Researcher: The target is the regulatory protein SoxS from Alphaproteobacteria.

Target sequence: MRRLNVAGALVGSALLAGLSALPTPGTAAELIMVEQPGCSWCMVWNEEIGVAYPKTDEGKRAPLRRVDITDGWPEDLDNIQRERLTPTFILLEDGEEIARLRGYPGEHFFWPLLSDMLEQLEEHRKSGS

Starting minibinder: DEDDFEKAFMKAYKEFNEMFDEAIAAADDDDDDDEELIKQYEEFHKAFMDNYDEYKKKKKKKQ

Folding the sequences together gives this model.
């Protein structure tokens, strides 16, 4: 009659993956495209680059995020200087601006300029800053 | 030299971006000031692209 083990069900559950949040971050690099409706050079970029961008190595390293300035500046980018010129491309790493390219100078120059920005990202990673 | 043009274009385009950064930082936060600077940027950008179009026409003639 009544011999209960007191250690019944232990429920621990507040399991944090308290893994110090290994930062190895995978790098949350992003390429912000600042855009707005009616922007002629934005439309040219969309046709020449944007269709393929997600499938490129560059697009996998820095996935595209579009910011339409008519919607206001995103609150999560409050630490990034606002931009009103469109298109503008801002390379971020973990929310920190690495480089910014204003305007779209055509497909021939966009890729080398983006590559220069990605090189700055790699140098930033190497310097530990 | 065609390689020289492309390198000079990229260098000038980057310098133009940097000069525009300085102009925006020096302007007041008034949206009217920014709008005039953006209009000037668009005119300079058009000039860059017109120069590139002329370069491309010369390059195609060599093909």
């Amino acid at each position: 009659m009544r011999r209960l083990n007191v250690a019944g069900a232990l429920v621990g559950s507040a399991l944090l993956a308290g893994l110090s949040a290994l930062p190895t971050p995978g790098t949350a690099a992003e390429l912000i495209m600042v855009e707005q409706p009616g922007c002629s050079w934005c439309m040219v970029w969309n046709e020449e680059i944007g269709v393929a961008y997600p499938k490129t190595d560059e697009g996998k390293r820095a996935p595209l995020r579009r910011v339409d300035i008519t919607d206001g500046w995103p609150e999560d980018l409050d630490n990034i200087q606002r931009e009103r010129l469109t298109p503008t491309f801002i390379l971020l790493e973990d929310g920190e601006e690495i480089a910014r390219l204003r305007g779209y100078p055509g497909e021939h120059f966009f890729w080398p300029l983006l590559s220069d920005m990605l090189e700055q990202l790699e140098e930033h990673r190497k310097s530990g800053s | 030299d065609e390689d020289d043009f492309e390198k000079a274009f990229m260098k000038a385009y980057k310098e133009f971006n940097e000069m525009f950064d300085e102009a925006i930082a020096a302007a007041d936060d008034d949206d009217d000031d920014d709008e005039e600077l953006i209009k000037q940027y668009e005119e300079f950008h058009k000039a860059f692209m017109d120069n590139y179009d002329e370069y491309k026409k010369k390059k195609k003639k060599k093909q």

Every structure here, and every gain, loss or tie, is a computational estimate rather than a measurement.

Glu6→Gln, Tyr13→Trp and His45→Thr in the binder: good idea or bad idea?

Modeller: Bad idea; predicted binding drops sharply. Tyr13, on the binder's first helix, hydrogen-bonds to the target backbone at Arg102, Gly103 and Tyr104, whereas Trp keeps only the Arg102 bond. On the second helix, Thr45 gives up histidine's contacts with target Trp41 and Tyr104. Gln6 also loses target His108, so the blame can't be assigned to one mutation.

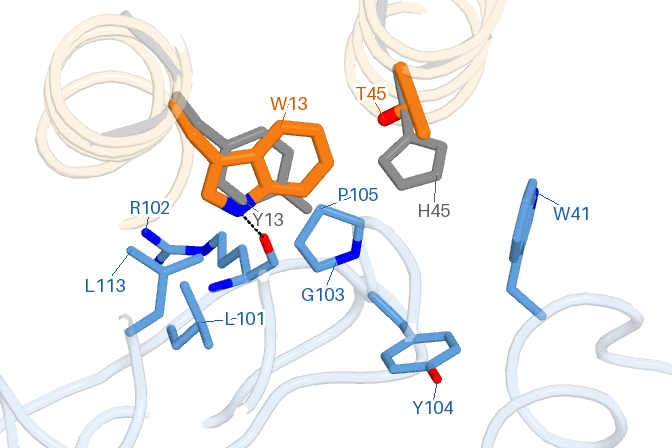
Tyr13→Trp and His45→Thr by target Trp41 and Leu101 to Pro105, with old side chains gray, new ones orange and target residues blue. Throughout, dashed lines are the polar contacts of just the one model drawn; the text follows the consensus of the predictions, so the two can differ.

Researcher: Does Met10→Ile strengthen the binder's hold?

Modeller: No, predicted binding stays roughly where it was. Methionine lies against target Phe109, Pro112 and Leu113. The shorter isoleucine misses Leu113 but apparently covers enough of this greasy patch. Met10 stays.

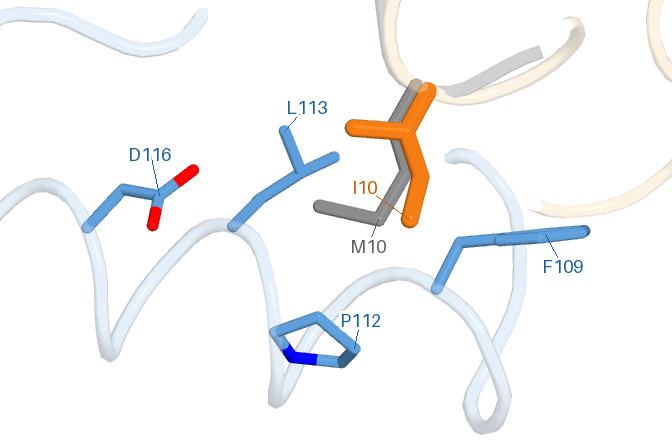
Met10→Ile beside target Phe109, Pro112 and Leu113.

Researcher: True or false: Ile24→Val strengthens binding.

Modeller: False; modelled binding is essentially unchanged. Ile24 only grazes target Gln81, while valine meets Glu83 and Leu85. Other contacts come and go, perhaps cancelling out, and the starting design remains the running best.

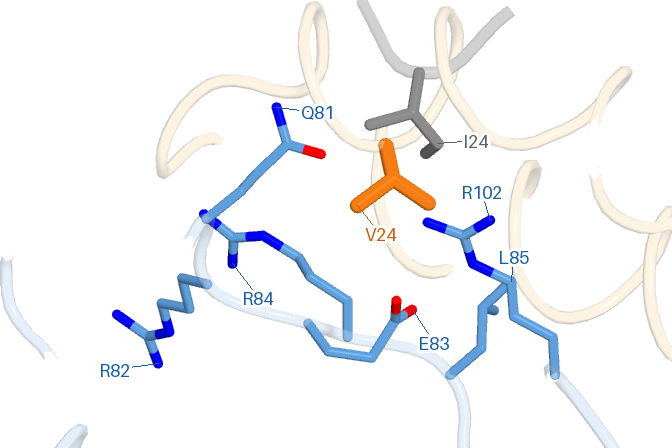
Ile24→Val near target Gln81, Glu83 and Leu85.

Researcher: Tyr13→Ala, Met19→Ala and Tyr41→Phe: good idea or bad?

Modeller: Bad; predicted affinity falls a long way. Ala13 loses tyrosine's backbone bonds and nearly all its contact with target Leu101, Pro105 and Leu113, making it my main suspect. Phe41 still meets target Leu85, Arg102 and Gly103, though without a hydroxyl to bond to the backbone. Position 19 has no lasting target contact either way.

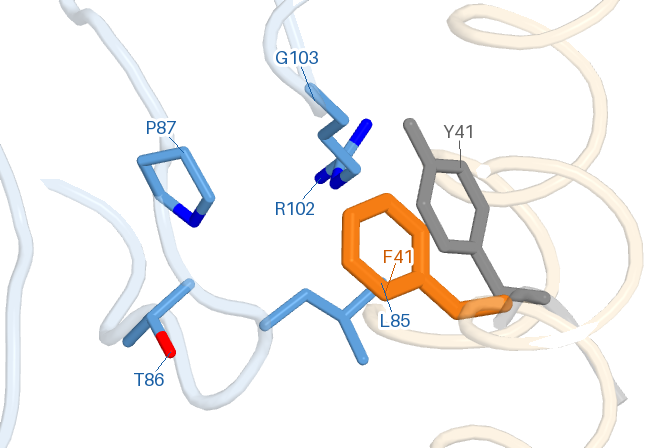
Tyr41→Phe beside target Leu85, Arg102 and Gly103.

Researcher: Do Lys14→Glu, Glu35→Gln and Ile38→Met tighten the grip?

Modeller: No, computed binding gets weaker. Lys14 forms a salt bridge with target Asp116, and glutamate puts a like charge there, which probably repels. Gln35 also loses a faint contact with target Arg84, and position 38 shifts from Arg84 to Leu85.

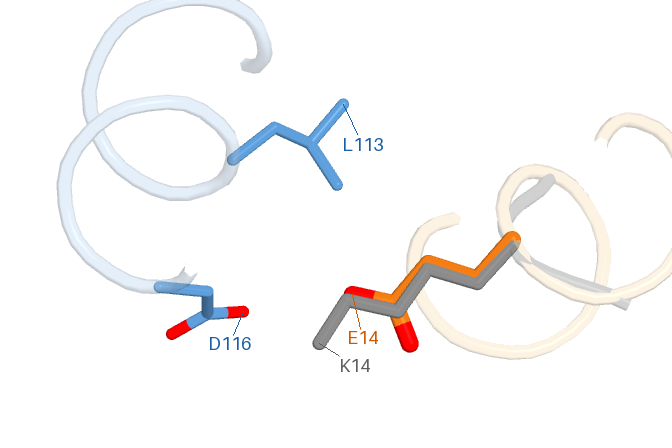
Lys14→Glu next to target Leu113 and Asp116.

Researcher: True or false: Phe9→Met, Glu35→Gln and Tyr52→Phe improve binding.

Modeller: False; predicted binding is far weaker, and the mutant has no reliable placement on the target. In the running best, Phe9 rests against target Pro105 and Phe109, Tyr52 against His108 and Phe109, and Glu35 brushes Arg84. Losing the ring at 9 may matter, but that's a guess.

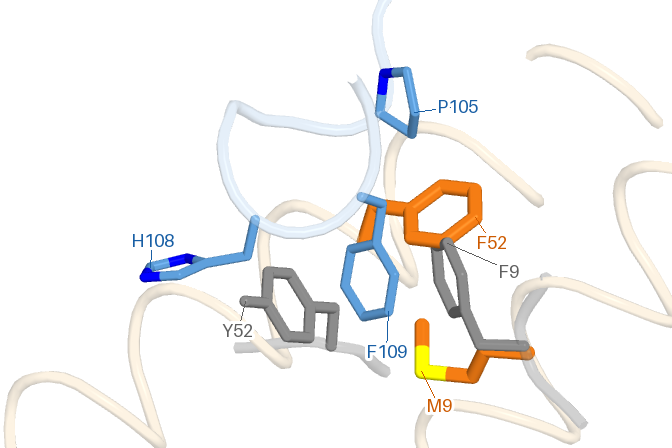
Tyr52→Phe and Phe9→Met near target Pro105, His108 and Phe109.

Researcher: Is Glu6→Asp with Phe20→Lys and Asp21→Glu a good idea?

Modeller: No, expected binding drops steeply, again without a trustworthy pose. Glu6 had bonded to target His108 and Asp21 had paired with Arg102. Phe20 had covered Leu85 and Arg102, so lysine there could both remove hydrophobic contact and repel the arginine.

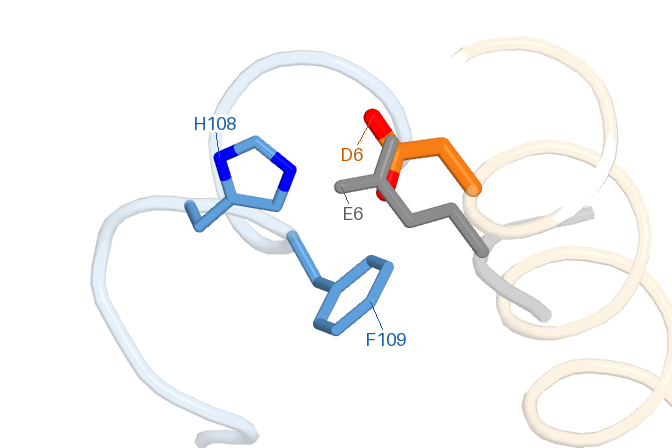
Glu6→Asp near target His108 and Phe109, with the mutant laid onto the earlier design's pose.

Researcher: Do Asp21→Glu, Tyr41→Val and His45→Tyr strengthen the hold?

Modeller: No, predicted binding is much weaker, and the binder's position is uncertain. Valine is probably too small to replace Tyr41's ring against target Leu85, Arg102 and Gly103. Tyrosine may be too bulky where His45 met target Trp41 and the Tyr104 backbone.

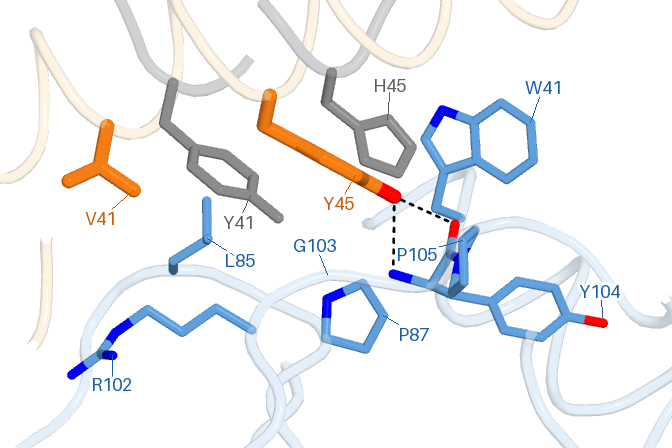
His45→Tyr and Tyr41→Val near target Trp41, Leu85 and Arg102 to Pro105.

Researcher: True or false: Asp21→Glu alone strengthens binding.

Modeller: True, predicted binding improves, making this the running best. Both acids form a salt bridge with target Arg102. Glutamate's extra carbon may let it reach more comfortably, though the contacts don't show why it wins. The previous two losses therefore probably came from its companion mutations.

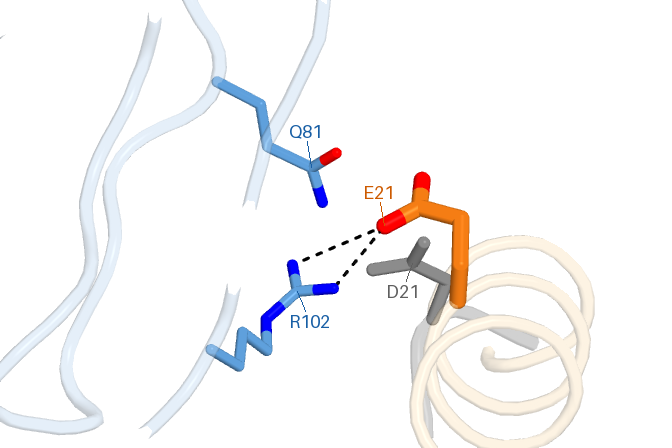
Asp21→Glu beside target Gln81 and Arg102.

Researcher: Glu6→Gln, Asp31→Glu and Phe48→Leu: good idea or bad?

Modeller: Neither, really. Modelled binding holds steady, so none is kept. This time Gln6 retains the hydrogen bond to target His108, suggesting that charge isn't essential there. Either acid at 31 only skims target Arg84. Leu48 loses phenylalanine's contact with target Pro105 and Phe109, but Gln6 picks up Phe109 and the binder's Phe9 picks up Pro105, possibly compensating.

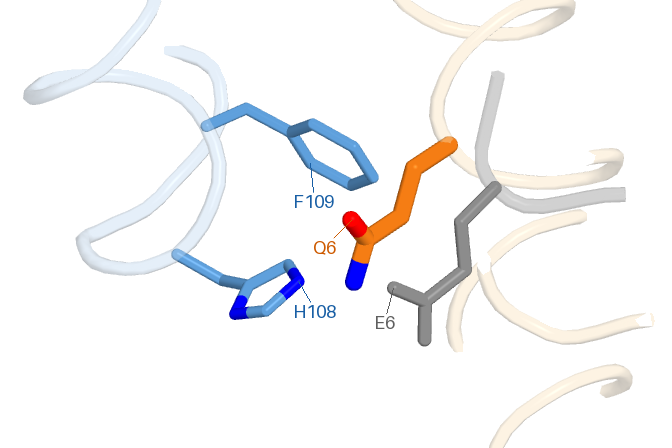
Glu6→Gln next to target His108 and Phe109.

Researcher: Do Glu21→Gln, Ile38→Arg and Phe48→Gln help the binder hold on?

Modeller: No, predicted binding weakens. Gln21 trades the salt bridge for hydrogen bonds to target Gln81 and Arg102, probably a poorer match for a positive charge. Arg38 moves from target Arg84 to Leu85, and Gln48 loses Pro105 and Phe109. Any of these could contribute.

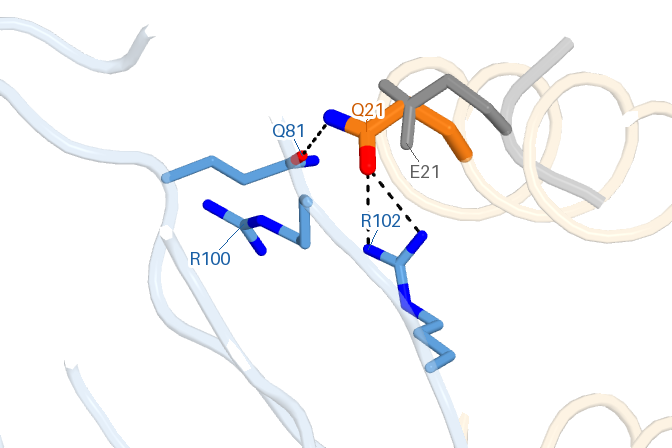
Glu21→Gln near target Gln81, Arg100 and Arg102.

Researcher: True or false: Tyr41→Phe, Met49→His and Tyr52→Phe strengthen binding.

Modeller: True, computed binding improves, and all three join the running best. His49 keeps methionine's contacts with target Trp41 and Pro105 while adding a hydrogen bond to the Tyr104 backbone. Phe52 touches target His108 as well as Phe109. Phe41 loses a backbone bond to target Arg102 but keeps its ring contacts. The credit can't be divided, though neither tyrosine hydroxyl looks essential.

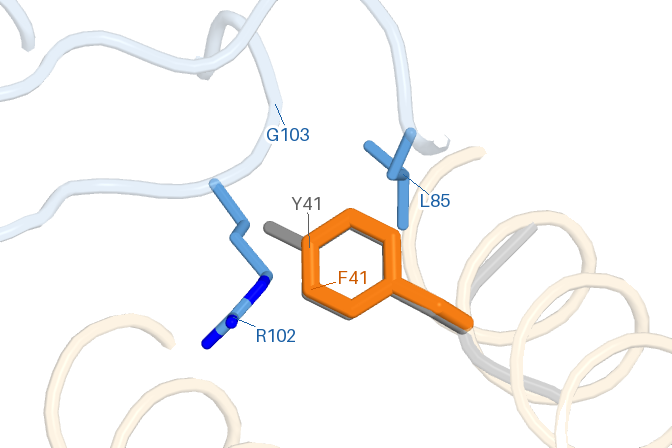
Tyr41→Phe against target Leu85, Arg102 and Gly103.

Researcher: Phe20→Asp, Ile38→Asp and Phe52→Asn: good idea or bad?

Modeller: Bad idea; predicted binding plunges, and no convincing pose emerges. Phe20 had covered target Leu85 and Arg102, Ile38 had met Arg84, and Phe52 had met His108 and Phe109. Small polar side chains probably can't replace that hydrophobic surface, even with acids near the arginines.

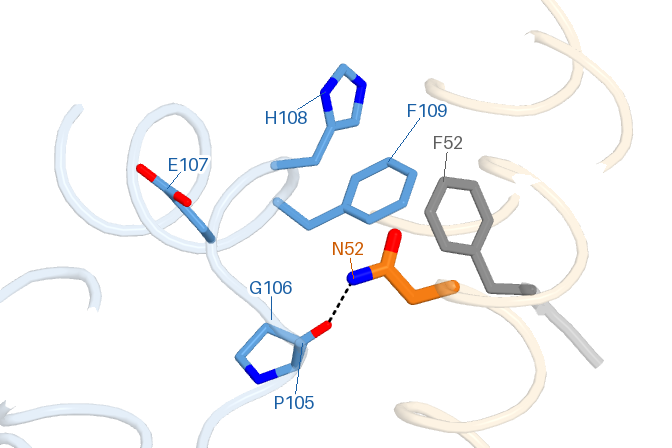
Phe52→Asn near target Pro105, His108 and Phe109.

Researcher: Do Met10→Thr, Lys14→Pro and Glu21→Ser strengthen the hold?

Modeller: No, modelled binding gets far weaker. Thr10 scarcely reaches the patch methionine covered. Pro14 still touches target Leu113 but loses the Asp116 salt bridge, and may distort the first helix. Ser21 offers target Arg102 only a neutral hydrogen bond.

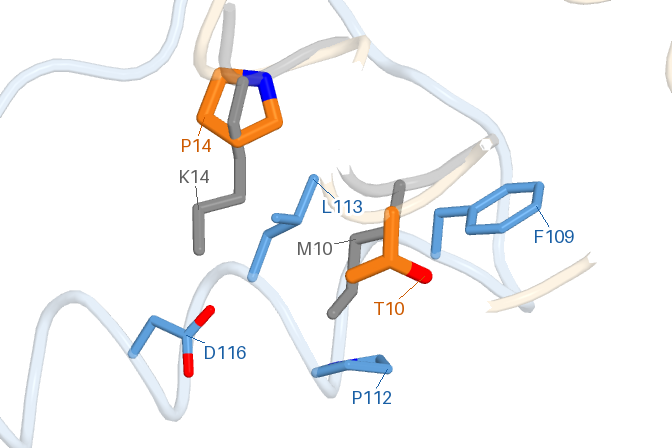
Met10→Thr and Lys14→Pro beside target Phe109, Pro112, Leu113 and Asp116.

Researcher: True or false: Glu21→Asp, Asp28→Gly and Phe52→Tyr improve binding.

Modeller: False; predicted binding is essentially unchanged, so the running best stands. Asp21 keeps the salt bridge to target Arg102, Tyr52 keeps Phe109 but loses His108, and loop position 28 stays clear of the target. Glutamate's earlier advantage doesn't show in this combination, so the charge at 21 may matter more than the length.

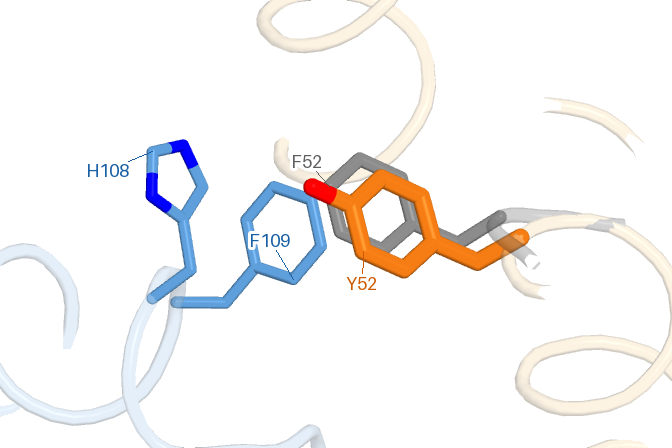
Phe52→Tyr beside target His108 and Phe109.

Researcher: Glu2→Phe, Asp34→Glu and His45→Gln: good idea or bad?

Modeller: Good idea; predicted affinity rises, and all three are kept. Glu2, in the binder's opening loop, had no stable target contact, whereas phenylalanine lies against His108, Phe109 and Pro112. Glu34 preserves the salt bridge with target Arg84. Gln45 touches less than histidine but retains target Trp41 and the Tyr104 backbone bond. The new ring is a plausible source of the gain, though it isn't tested alone.

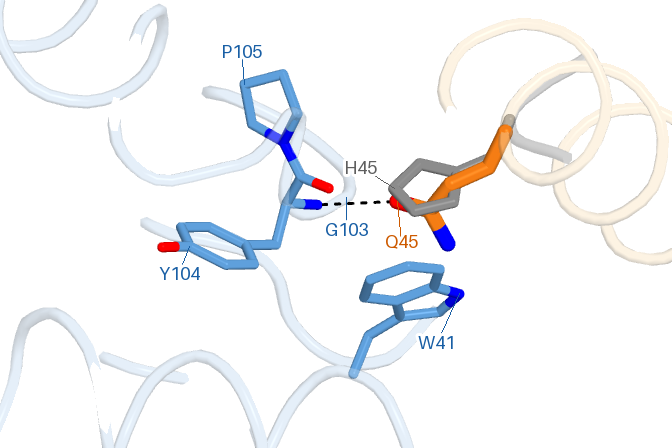
His45→Gln near target Trp41, Gly103, Tyr104 and Pro105.

Researcher: Which design is best overall?

Modeller: That last mutant, predicted to bind far better than the start, with a confidently modelled interface. It carries Glu2→Phe, Asp21→Glu, Asp34→Glu, Tyr41→Phe, His45→Gln, Met49→His and Tyr52→Phe.

Final sequence: DFDDFEKAFMKAYKEFNEMFEEAIAAADDDDDDEEELIKQFEEFQKAFHDNFDEYKKKKKKKQ

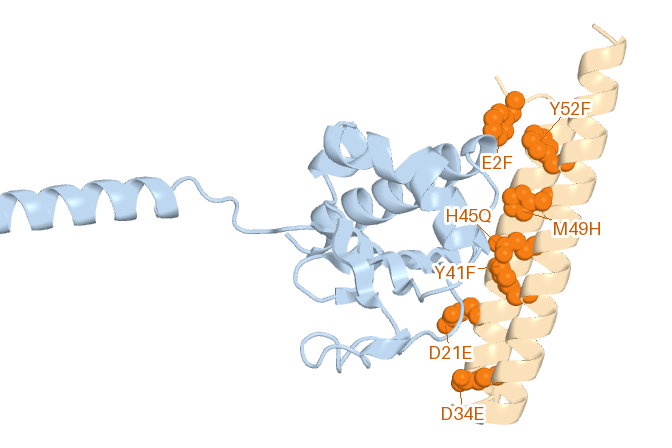
The final complex, with the target pale blue, the binder pale orange and side chains that differ from the start as orange spheres.

Researcher: What does this target want from a binder?

Modeller: The predictions favor hydrophobic cover around target Pro105, His108, Phe109, Pro112 and Leu113, supplied by rings at binder positions 2, 9, 48 and 52 and methionine or isoleucine at 10. Target Leu85 and Arg102 suit rings at 20 and 41.

They also favor hydrogen bonds to the target backbone from Arg102 to Tyr104, made by the binder's Tyr13, Asn17, His49 and glutamine or histidine at 45. Glutamate or glutamine at 6 can bond to target His108. Charges should be complementary: Lys14 for target Asp116, an acid at 21 for Arg102, and acids at 31, 34 and 35 for Arg84.

Mutants fare worse in the predictions when they replace Tyr13, remove the charges at 14 or 21, put proline in the first helix, or make 20 or 41 small or charged. Those mutations all come in combinations, so each warning is an inference.